User: The target is an ABM domain-containing protein from Actinomycetota: MFMDKVTTTRDAAEDVWRESRLLDDPPDSLLALLSWEEDGQVTTVSVWESAADRGQVAADRMLPLFERGVLGERHGSPHPVETVRIYLRP

The starting nanobody, numbered sequentially along its chain, is: QVQLQESGGGLVQPGGSLRLSCAASGDISSIDVLGWYRQSPGKQRELVATITDGGGTNHVYSVKGRFTISRENAKNAWYLQMNSLKPEDTGVYYCHAFFWDYGHSWGQGTQVTVSS

Co-folded model of the target and the binder:
């Protein structure tokens, strides 16, 4: 499993979710996605079967939106993953 | 922010080969998509090839069979092997790192000129 934590502006997070269809049509490799607002920003934790699977979704869904100018310049603030105990049933 | 530096551009005759290299200032194993773009005179920058951290590759139709993208995580580098070069391949080639969570980074560009 691969886990990442990212903090972005609300607008950036909503653009990604709407345009990538990550929530509407989640890939099988996305095991969990938790998102909340804190300190005026949106924090998202995503859990993937692997980092390679997230990379493939980025190539398939995010890069085309970037190339067409649908997604603006992104300034996410990734944080080091702390030790987190997560139990997910397949 | 990852800094990228291209090398390997130059002047070559039609039918020749070049290998472009992109060196990154940091670990590339977490970059979602590594890429090469090019910009021909008077045109917009266009995608040439991509490679994911899982090793999946994609090449635009005009370069399929002639260009091959590859990566070396241990060297924080990726490459574009360009064979059977044609005059229409002339342009400035840029490497690109894409982090859908972190934004992106461009290299400075390296000139590739294919002419007699």
């Amino acid at each position: 499993m691969f886990m990442d934590k990212v903090t972005t502006t609300r607008d950036a997070a909503e653009d990604v979710w709407r345009e990538s269809r990550l929530l509407d049509d989640p890939p099988d490799s996305l095991l969990a996605l938790l998102s909340w607002e804190e300190d005026g920003q949106v924090t998202t934790v995503s859990v993937w079967e692997s980092a390679a699977d997230r990379g493939q979704v980025a190539a398939d869904r995010m890069l085309p939106l970037f190339e067409r100018g649908v997604l603006g310049e992104r300034h996410g603030s990734p944080h080091p993953v702390e030790t987190v105990r997560i139990y997910l049933r397949p | 922010q990852v800094q990228l530096q291209e090398s390997g551009g130059g002047l070559v005759q039609p039918g020749g080969s070049l290998r472009l290299s992109c060196a990154a200032s940091g670990d590339i194993s977490s970059i979602d998509v590594l890429g090469w773009y090019r910009q021909s005179p008077g045109k917009q920058r266009e995608l040439v090839a991509t490679i994911t951290d899982g090793g999946g590759t994609n090449h635009v139709y005009s370069v399929k069979g002639r260009f091959t993208i590859s990566r070396e995580n241990a060297k924080n580098a990726w490459y574009l092997q360009m064979n059977s070069l044609k005059p229409e391949d002339t342009g400035v080639y840029y490497c690109h790192a894409f982090f859908w969570d972190y934004g992106h980074s461009w290299g400075q560009g390296t000139q590739v000129t294919v002419s007699s």

Model: All structures and binding outcomes here are predictions from modeled complexes, not measurements.

User: Would threonine in place of the nanobody's Asp53 be an affinity-maturing mutation?

Model: Yes, predicted affinity improves, making this the best design so far. In CDR2, Asp53 only grazes target Ala51, Ala52 and Gly55, whereas threonine hydrogen-bonds to the Ala51 backbone. A neutral donor probably suits this uncharged helical patch better than a carboxylate. In CDR3, Asp101 also gains a salt bridge to target Arg74, and Tyr102 a hydrogen bond to target Asp4.

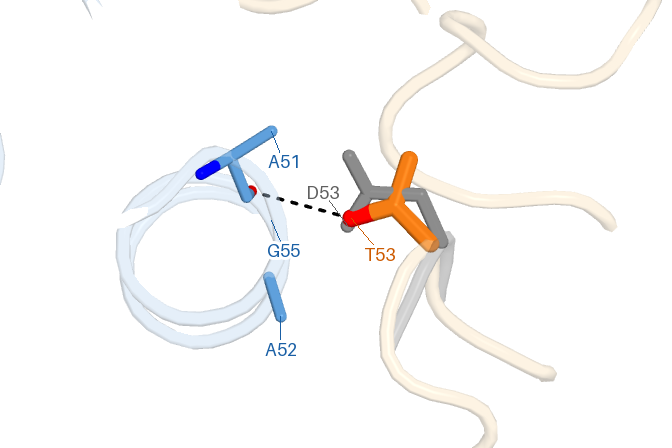
Threonine in place of Asp53 beside target Ala51, Ala52 and Gly55, with the old side chain gray, the new orange and target residues blue. Each close-up shows one of several predicted models, with close polar atoms joined by dashes; the text counts only contacts that most of the models share.

User: What is the expected effect of phenylalanine in place of Gly54, leucine in place of Trp100 and tryptophan in place of Tyr102?

Model: They are expected to diminish binding. Phe54 adds packing on target Ala51 and Ala52, but the smaller Leu100 no longer reaches target Leu22. Trp102 trades the hydrogen bond with target Asp4 for one to the Gly72 backbone. No single mutation can be blamed.

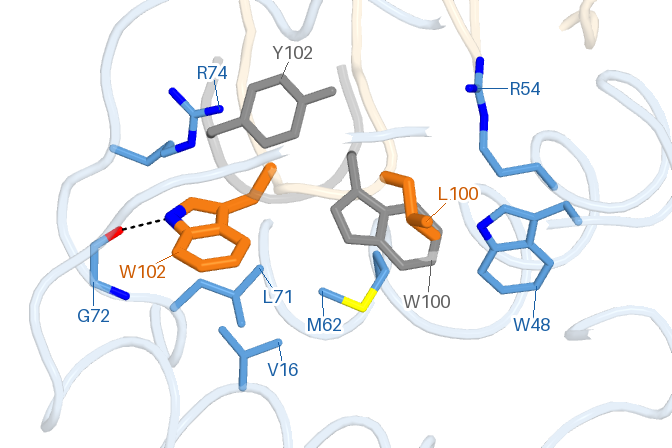
Leucine at 100 and tryptophan at 102, with target Trp48, Met62, Gly72 and Arg74.

User: Do threonine in place of Val33, asparagine in place of Asp101 and phenylalanine in place of Tyr102 compromise recognition?

Model: Yes, predicted recognition is severely compromised, and no reliable complex emerges. The mutations add polarity where CDR1's Val33 meets target Ala58 and Ala59, remove the charge paired with target Arg74 and delete the hydroxyl facing target Asp4. Which matters is unresolved.

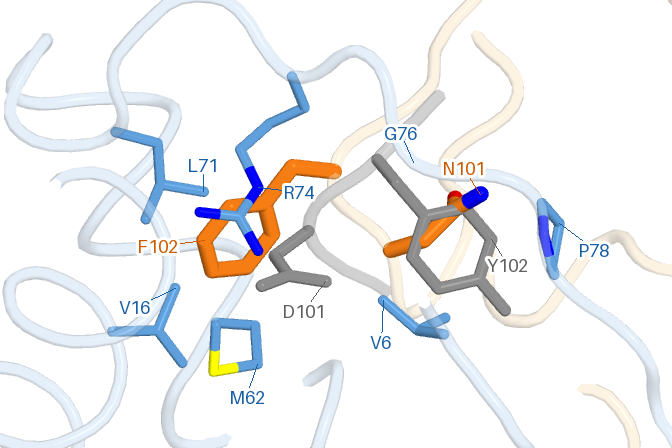
Asparagine at 101 and phenylalanine at 102, overlaid on the earlier design's pose, with target Val6, Val16 and Arg74.

User: Would valine in place of Thr53, aspartate in place of Gly54 and glutamate in place of Asp101 mature affinity?

Model: No, predicted affinity erodes sharply. Valine resembles threonine in shape but has no hydroxyl, and the hydrogen bond to target Ala51 disappears. Asp54 puts a charge against target Ala52, while Glu101 keeps the backbone hydrogen bond to target Arg74 but loses the salt bridge.

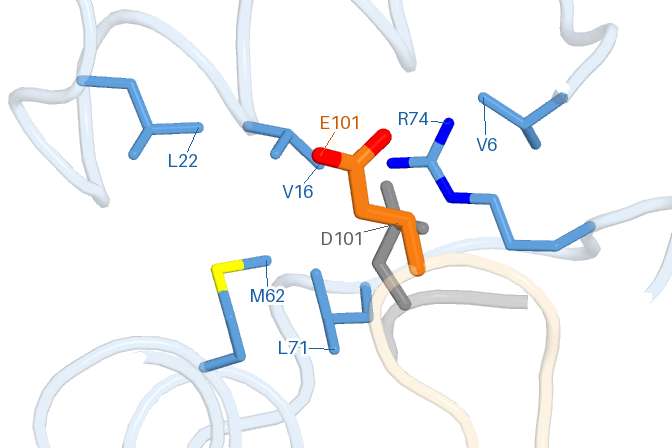
Glutamate in place of Asp101, with target Val16, Met62 and Arg74.

User: How should lysine in place of Thr52 and tryptophan in place of Tyr102 affect binding?

Model: Binding is expected to weaken. Lys52 moves from target Gly55 to Gln56 and Ala59, hydrogen-bonding to Gln56. Trp102 stays on target Val6 but gives up Asp4 and Pro78. The new contacts apparently do not repay the losses.

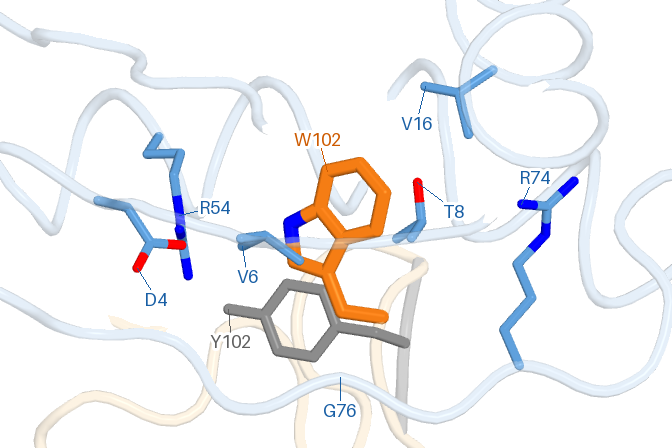
Tryptophan in place of Tyr102, with target Asp4, Val6, Val16 and Gly76.

User: Is recognition compromised by serine in place of Asp32, leucine in place of Phe98 and leucine in place of Phe99?

Model: Yes, heavily, according to the prediction. Ser32 cannot keep the salt bridge to target Arg54, and Leu98 holds target Met62 and Leu63 but loses Phe66 and Leu71. Position 99 has no consistent contact either way. The nanobody shifts, and its Trp100 slips off target Val57, Ala58 and Met62.

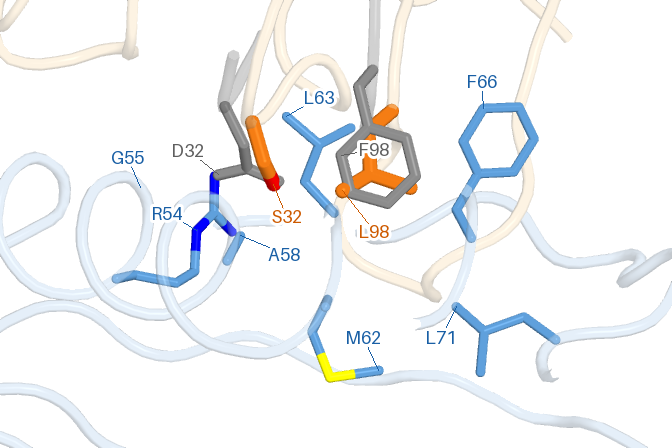
Serine at 32 and leucine at 98, with target Arg54, Met62, Leu63, Phe66 and Leu71.

User: Would asparagine in place of Asp101, alone, mature affinity?

Model: No, predicted affinity stays about flat, and the best design so far stands. Asn101 gives up the salt bridge and backbone hydrogen bond to target Arg74 and rests on Val6. That salt bridge therefore looks dispensable, and this mutation alone does not explain the earlier collapse.

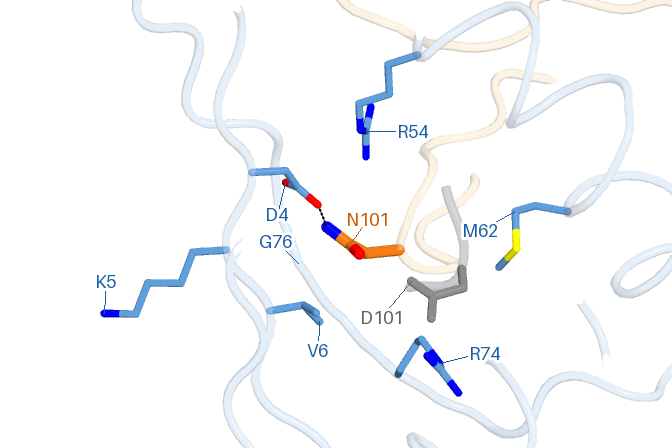
Asparagine in place of Asp101, with target Val6 and Arg74.

User: What is expected from leucine in place of Val33, phenylalanine in place of Thr50 and aspartate in place of Trp100?

Model: Much weaker binding is expected, with no dependable pose. Trp100 normally lies against target Leu22, Trp48, Arg54, Val57, Ala58 and Met62, a mostly hydrophobic surface that probably suits a small carboxylate poorly. Added bulk at 33, or at 50 beside target Leu63, may also contribute.

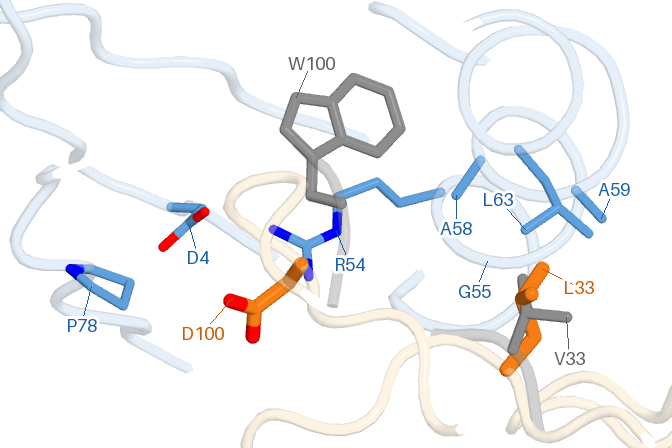
Leucine at 33 and aspartate at 100, overlaid on the earlier design's pose, with target Arg54, Ala58 and Ala59.

User: Do histidine in place of Ser30 and glutamate in place of Thr52 compromise recognition?

Model: No, predicted recognition is essentially unaffected, so neither is kept. Ser30 only brushes target Arg54, while histidine reaches Phe2 and Pro80 and hydrogen-bonds to Glu82. Glu52 extends from target Gly55 to Gln56 and Ala59, and the nanobody's Asp101 loses its salt bridge. A wider footprint need not help.

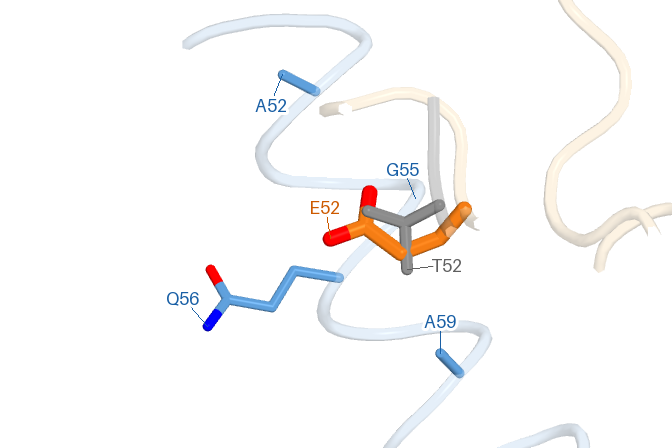
Glutamate in place of Thr52, with target Gly55, Gln56 and Ala59.

User: Would phenylalanine in place of Asp32 be affinity-maturing?

Model: No, predicted affinity falls steeply, and the nanobody finds no convincing placement. This lone mutation replaces the carboxylate paired with target Arg54 with a bulky, uncharged ring. The salt bridge, the fit beside target Ala58, or both appear important.

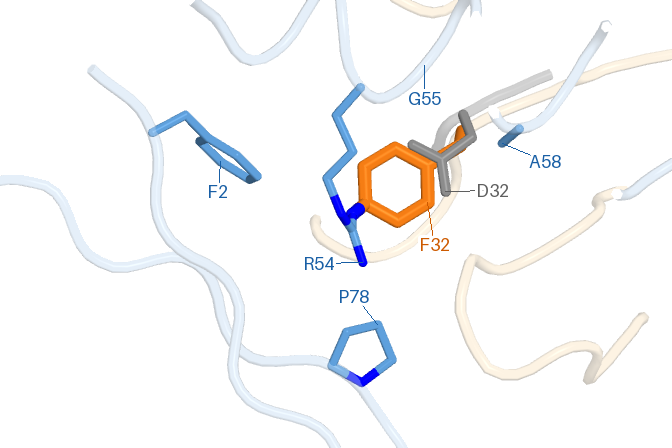
Phenylalanine in place of Asp32, with target Arg54, Gly55 and Ala58.

User: What should glutamate in place of Gly54 and phenylalanine in place of Tyr102 do to binding?

Model: They are expected to reduce it. Glu54 rests on target Ala52 without a charge partner. Phe102, lacking the hydroxyl, loses target Asp4 and moves from Val6 and Pro78 to His75, Gly76 and Ser77. Either could be responsible.

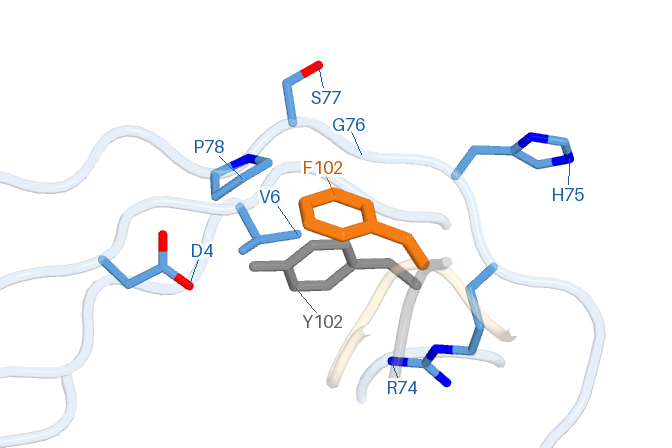
Phenylalanine in place of Tyr102, with target Asp4, His75, Gly76 and Ser77.

User: Do asparagine in place of Thr53 and threonine in place of Gly56 compromise recognition?

Model: No, predicted recognition improves, and this variant becomes the best design so far. Asn53 preserves the hydrogen bond to the target's Ala51 backbone. Gly56 has no lasting contact, whereas threonine hydrogen-bonds to target Gln56. That addition plausibly helps, though the mutations are not tested separately.

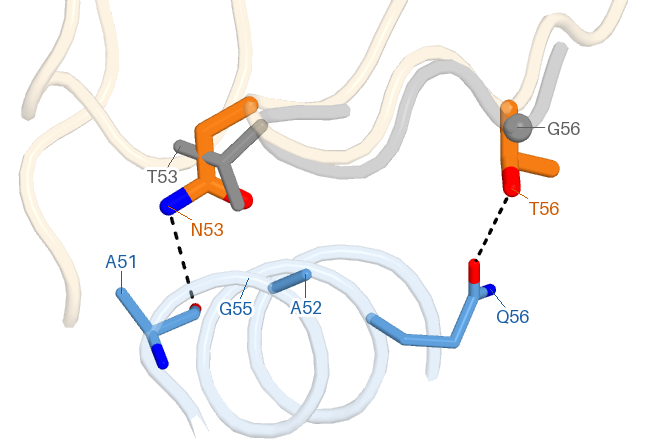
Asparagine at 53 and threonine at 56, with target Ala51, Ala52, Gly55 and Gln56.

User: Would histidine in place of Asp32 and lysine in place of Asn53 mature affinity?

Model: No, predicted affinity drops greatly. His32 hydrogen-bonds to target Arg54 but forms no salt bridge, and Lys53 touches target Ala51 without the backbone hydrogen bond. Both stay in contact, so the chemistry of the contact seems to matter more than proximity.

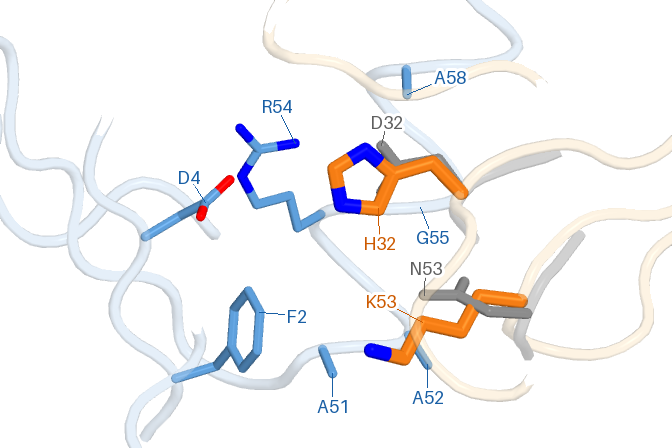
Histidine at 32 and lysine at 53, with target Ala51 and Arg54.

User: What is the expected effect of valine in place of Tyr102 and tyrosine in place of Gly103?

Model: Little or none is expected, and neither is carried forward. Val102 loses target Asp4 but retains Val6, Gly76 and Pro78. Tyr103 also settles on target Pro78, and the nanobody's Phe99 reaches target Pro80. This packing may offset the missing hydrogen bond, which is evidently not essential.

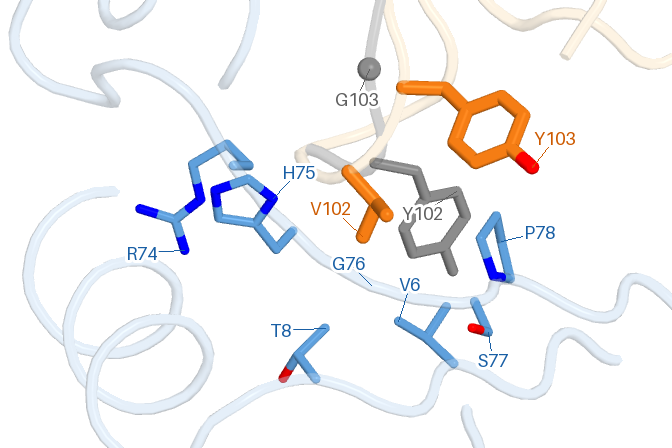
Valine at 102 and tyrosine at 103, with target Val6, Gly76 and Pro78.

User: Do asparagine in place of Asp32 and tryptophan in place of Val33 compromise recognition?

Model: Yes, predicted recognition suffers badly, leaving no trustworthy pose. Asparagine keeps aspartate's size but lacks the charge that pairs with target Arg54. Tryptophan may be too large for valine's spot against target Ala58 and Ala59.

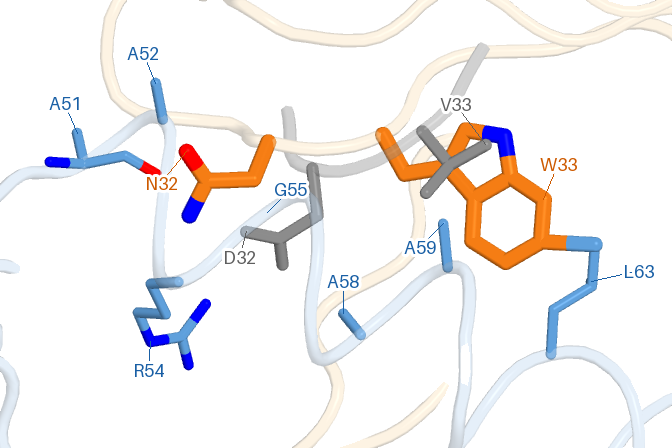
Asparagine at 32 and tryptophan at 33, with target Arg54, Ala58 and Ala59.

User: Would leucine in place of Thr52 and proline in place of Tyr102 mature affinity?

Model: No, predicted affinity erodes. Leu52 sits more firmly on target Gln56 and Ala59, but the nanobody's Thr56 loses its hydrogen bond to Gln56. Pro102 keeps target Val6 while leaving Asp4, Gly76 and Pro78, and its rigid backbone may reshape CDR3.

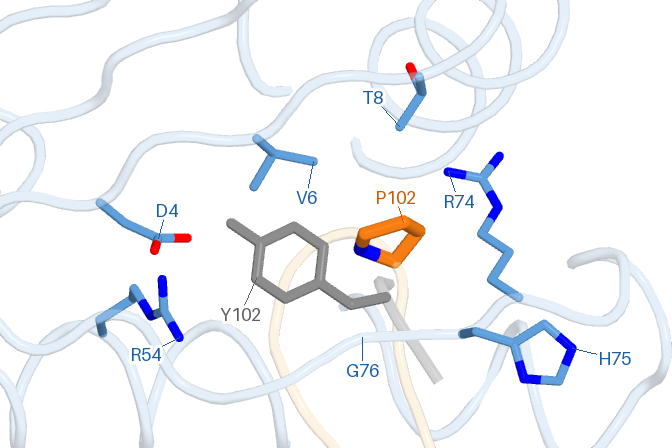
Proline in place of Tyr102, with target Asp4, Val6, Thr8 and Arg74.

User: How are isoleucine in place of Val33 and valine in place of Phe98 expected to affect binding?

Model: They are expected to diminish it drastically, with no well-defined complex. Valine is probably too short to span target Met62, Leu63 and Phe66 as Phe98 does, and isoleucine may crowd target Ala58 and Ala59. Staying hydrophobic is apparently not enough.

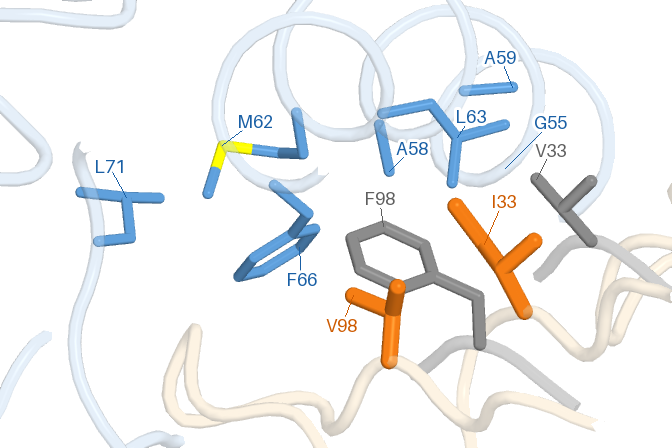
Isoleucine at 33 and valine at 98, with target Ala58, Ala59, Met62, Leu63 and Phe66.

User: Do serine in place of Asn58, glycine in place of Asp101 and asparagine in place of His104 compromise recognition?

Model: No, predicted recognition improves, giving a new best design so far. Position 58 makes no regular contact before or after, and Asn104 stays on target Phe66. Gly101 surrenders the salt bridge to target Arg74, while the nanobody's Phe98 gains target Leu71 and its Tyr102 gains target His75. Glycine may let CDR3 settle better, but the contacts do not identify the cause.

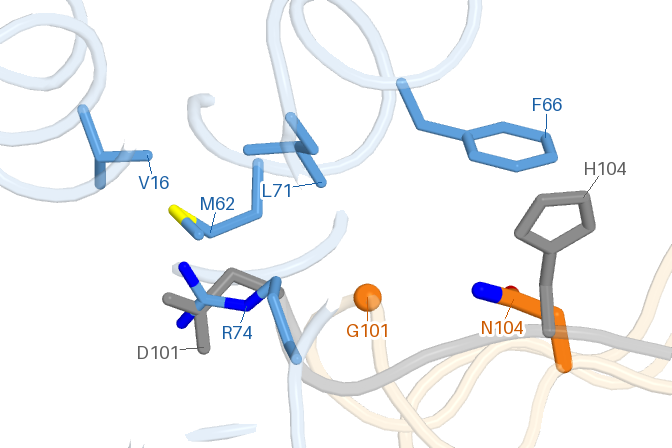
Glycine at 101 and asparagine at 104, with target Phe66, Leu71 and Arg74.

User: Would aspartate in place of Asn53 mature affinity?

Model: No, predicted affinity erodes sharply. Aspartate is similar in shape but cannot donate the hydrogen bond to the target's Ala51 backbone, and it merely skims Ala51, Ala52 and Gly55. The nanobody's Tyr102 also loses target His75. This single mutation reinforces the case for a neutral donor at 53.

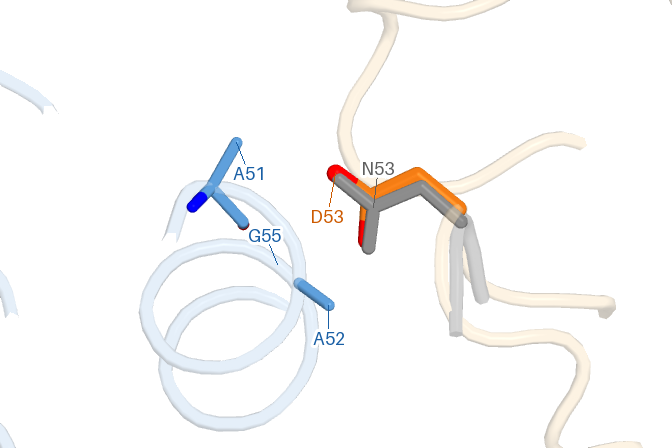
Aspartate in place of Asn53, with target Ala51, Ala52 and Gly55.

User: Which design is best overall?

Model: The variant carrying Asn53, Thr56, Ser58, Gly101 and Asn104 is predicted to bind far better than the start, with a confidently modeled interface: QVQLQESGGGLVQPGGSLRLSCAASGDISSIDVLGWYRQSPGKQRELVATITNGGTTSHVYSVKGRFTISRENAKNAWYLQMNSLKPEDTGVYYCHAFFWGYGNSWGQGTQVTVSS

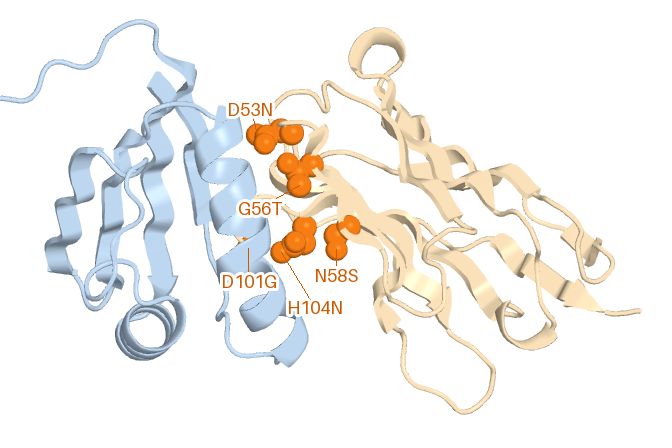
The final complex, with the target pale blue, the nanobody pale orange and side chains that differ from the start as orange spheres.

User: What does this target want from a binder?

Model: The predictions favor aspartate at 32 against target Arg54, a compact neutral donor at 53 for the target's Ala51 backbone, and probably threonine at 56 for target Gln56.

They also favor valine at 33 on target Ala58 and Ala59, phenylalanine at 98 across target Met62, Leu63, Phe66 and Leu71, and tryptophan at 100 between target Leu22, Trp48 and Met62, although these positions change only in combinations. Tyr102 suits target Asp4, Val6 and Pro78, with Val102 plus Tyr103 a comparable alternative. In the framework, Tyr37 and Trp106 meet target Glu67 and Phe66 respectively, but are untested. Position 101 needs no charge.

The predictions argue against replacing Asp32, putting aspartate at 53, enlarging Val33 or Gly54, shrinking Phe98 or Trp100, and adding contacts at the expense of these anchors.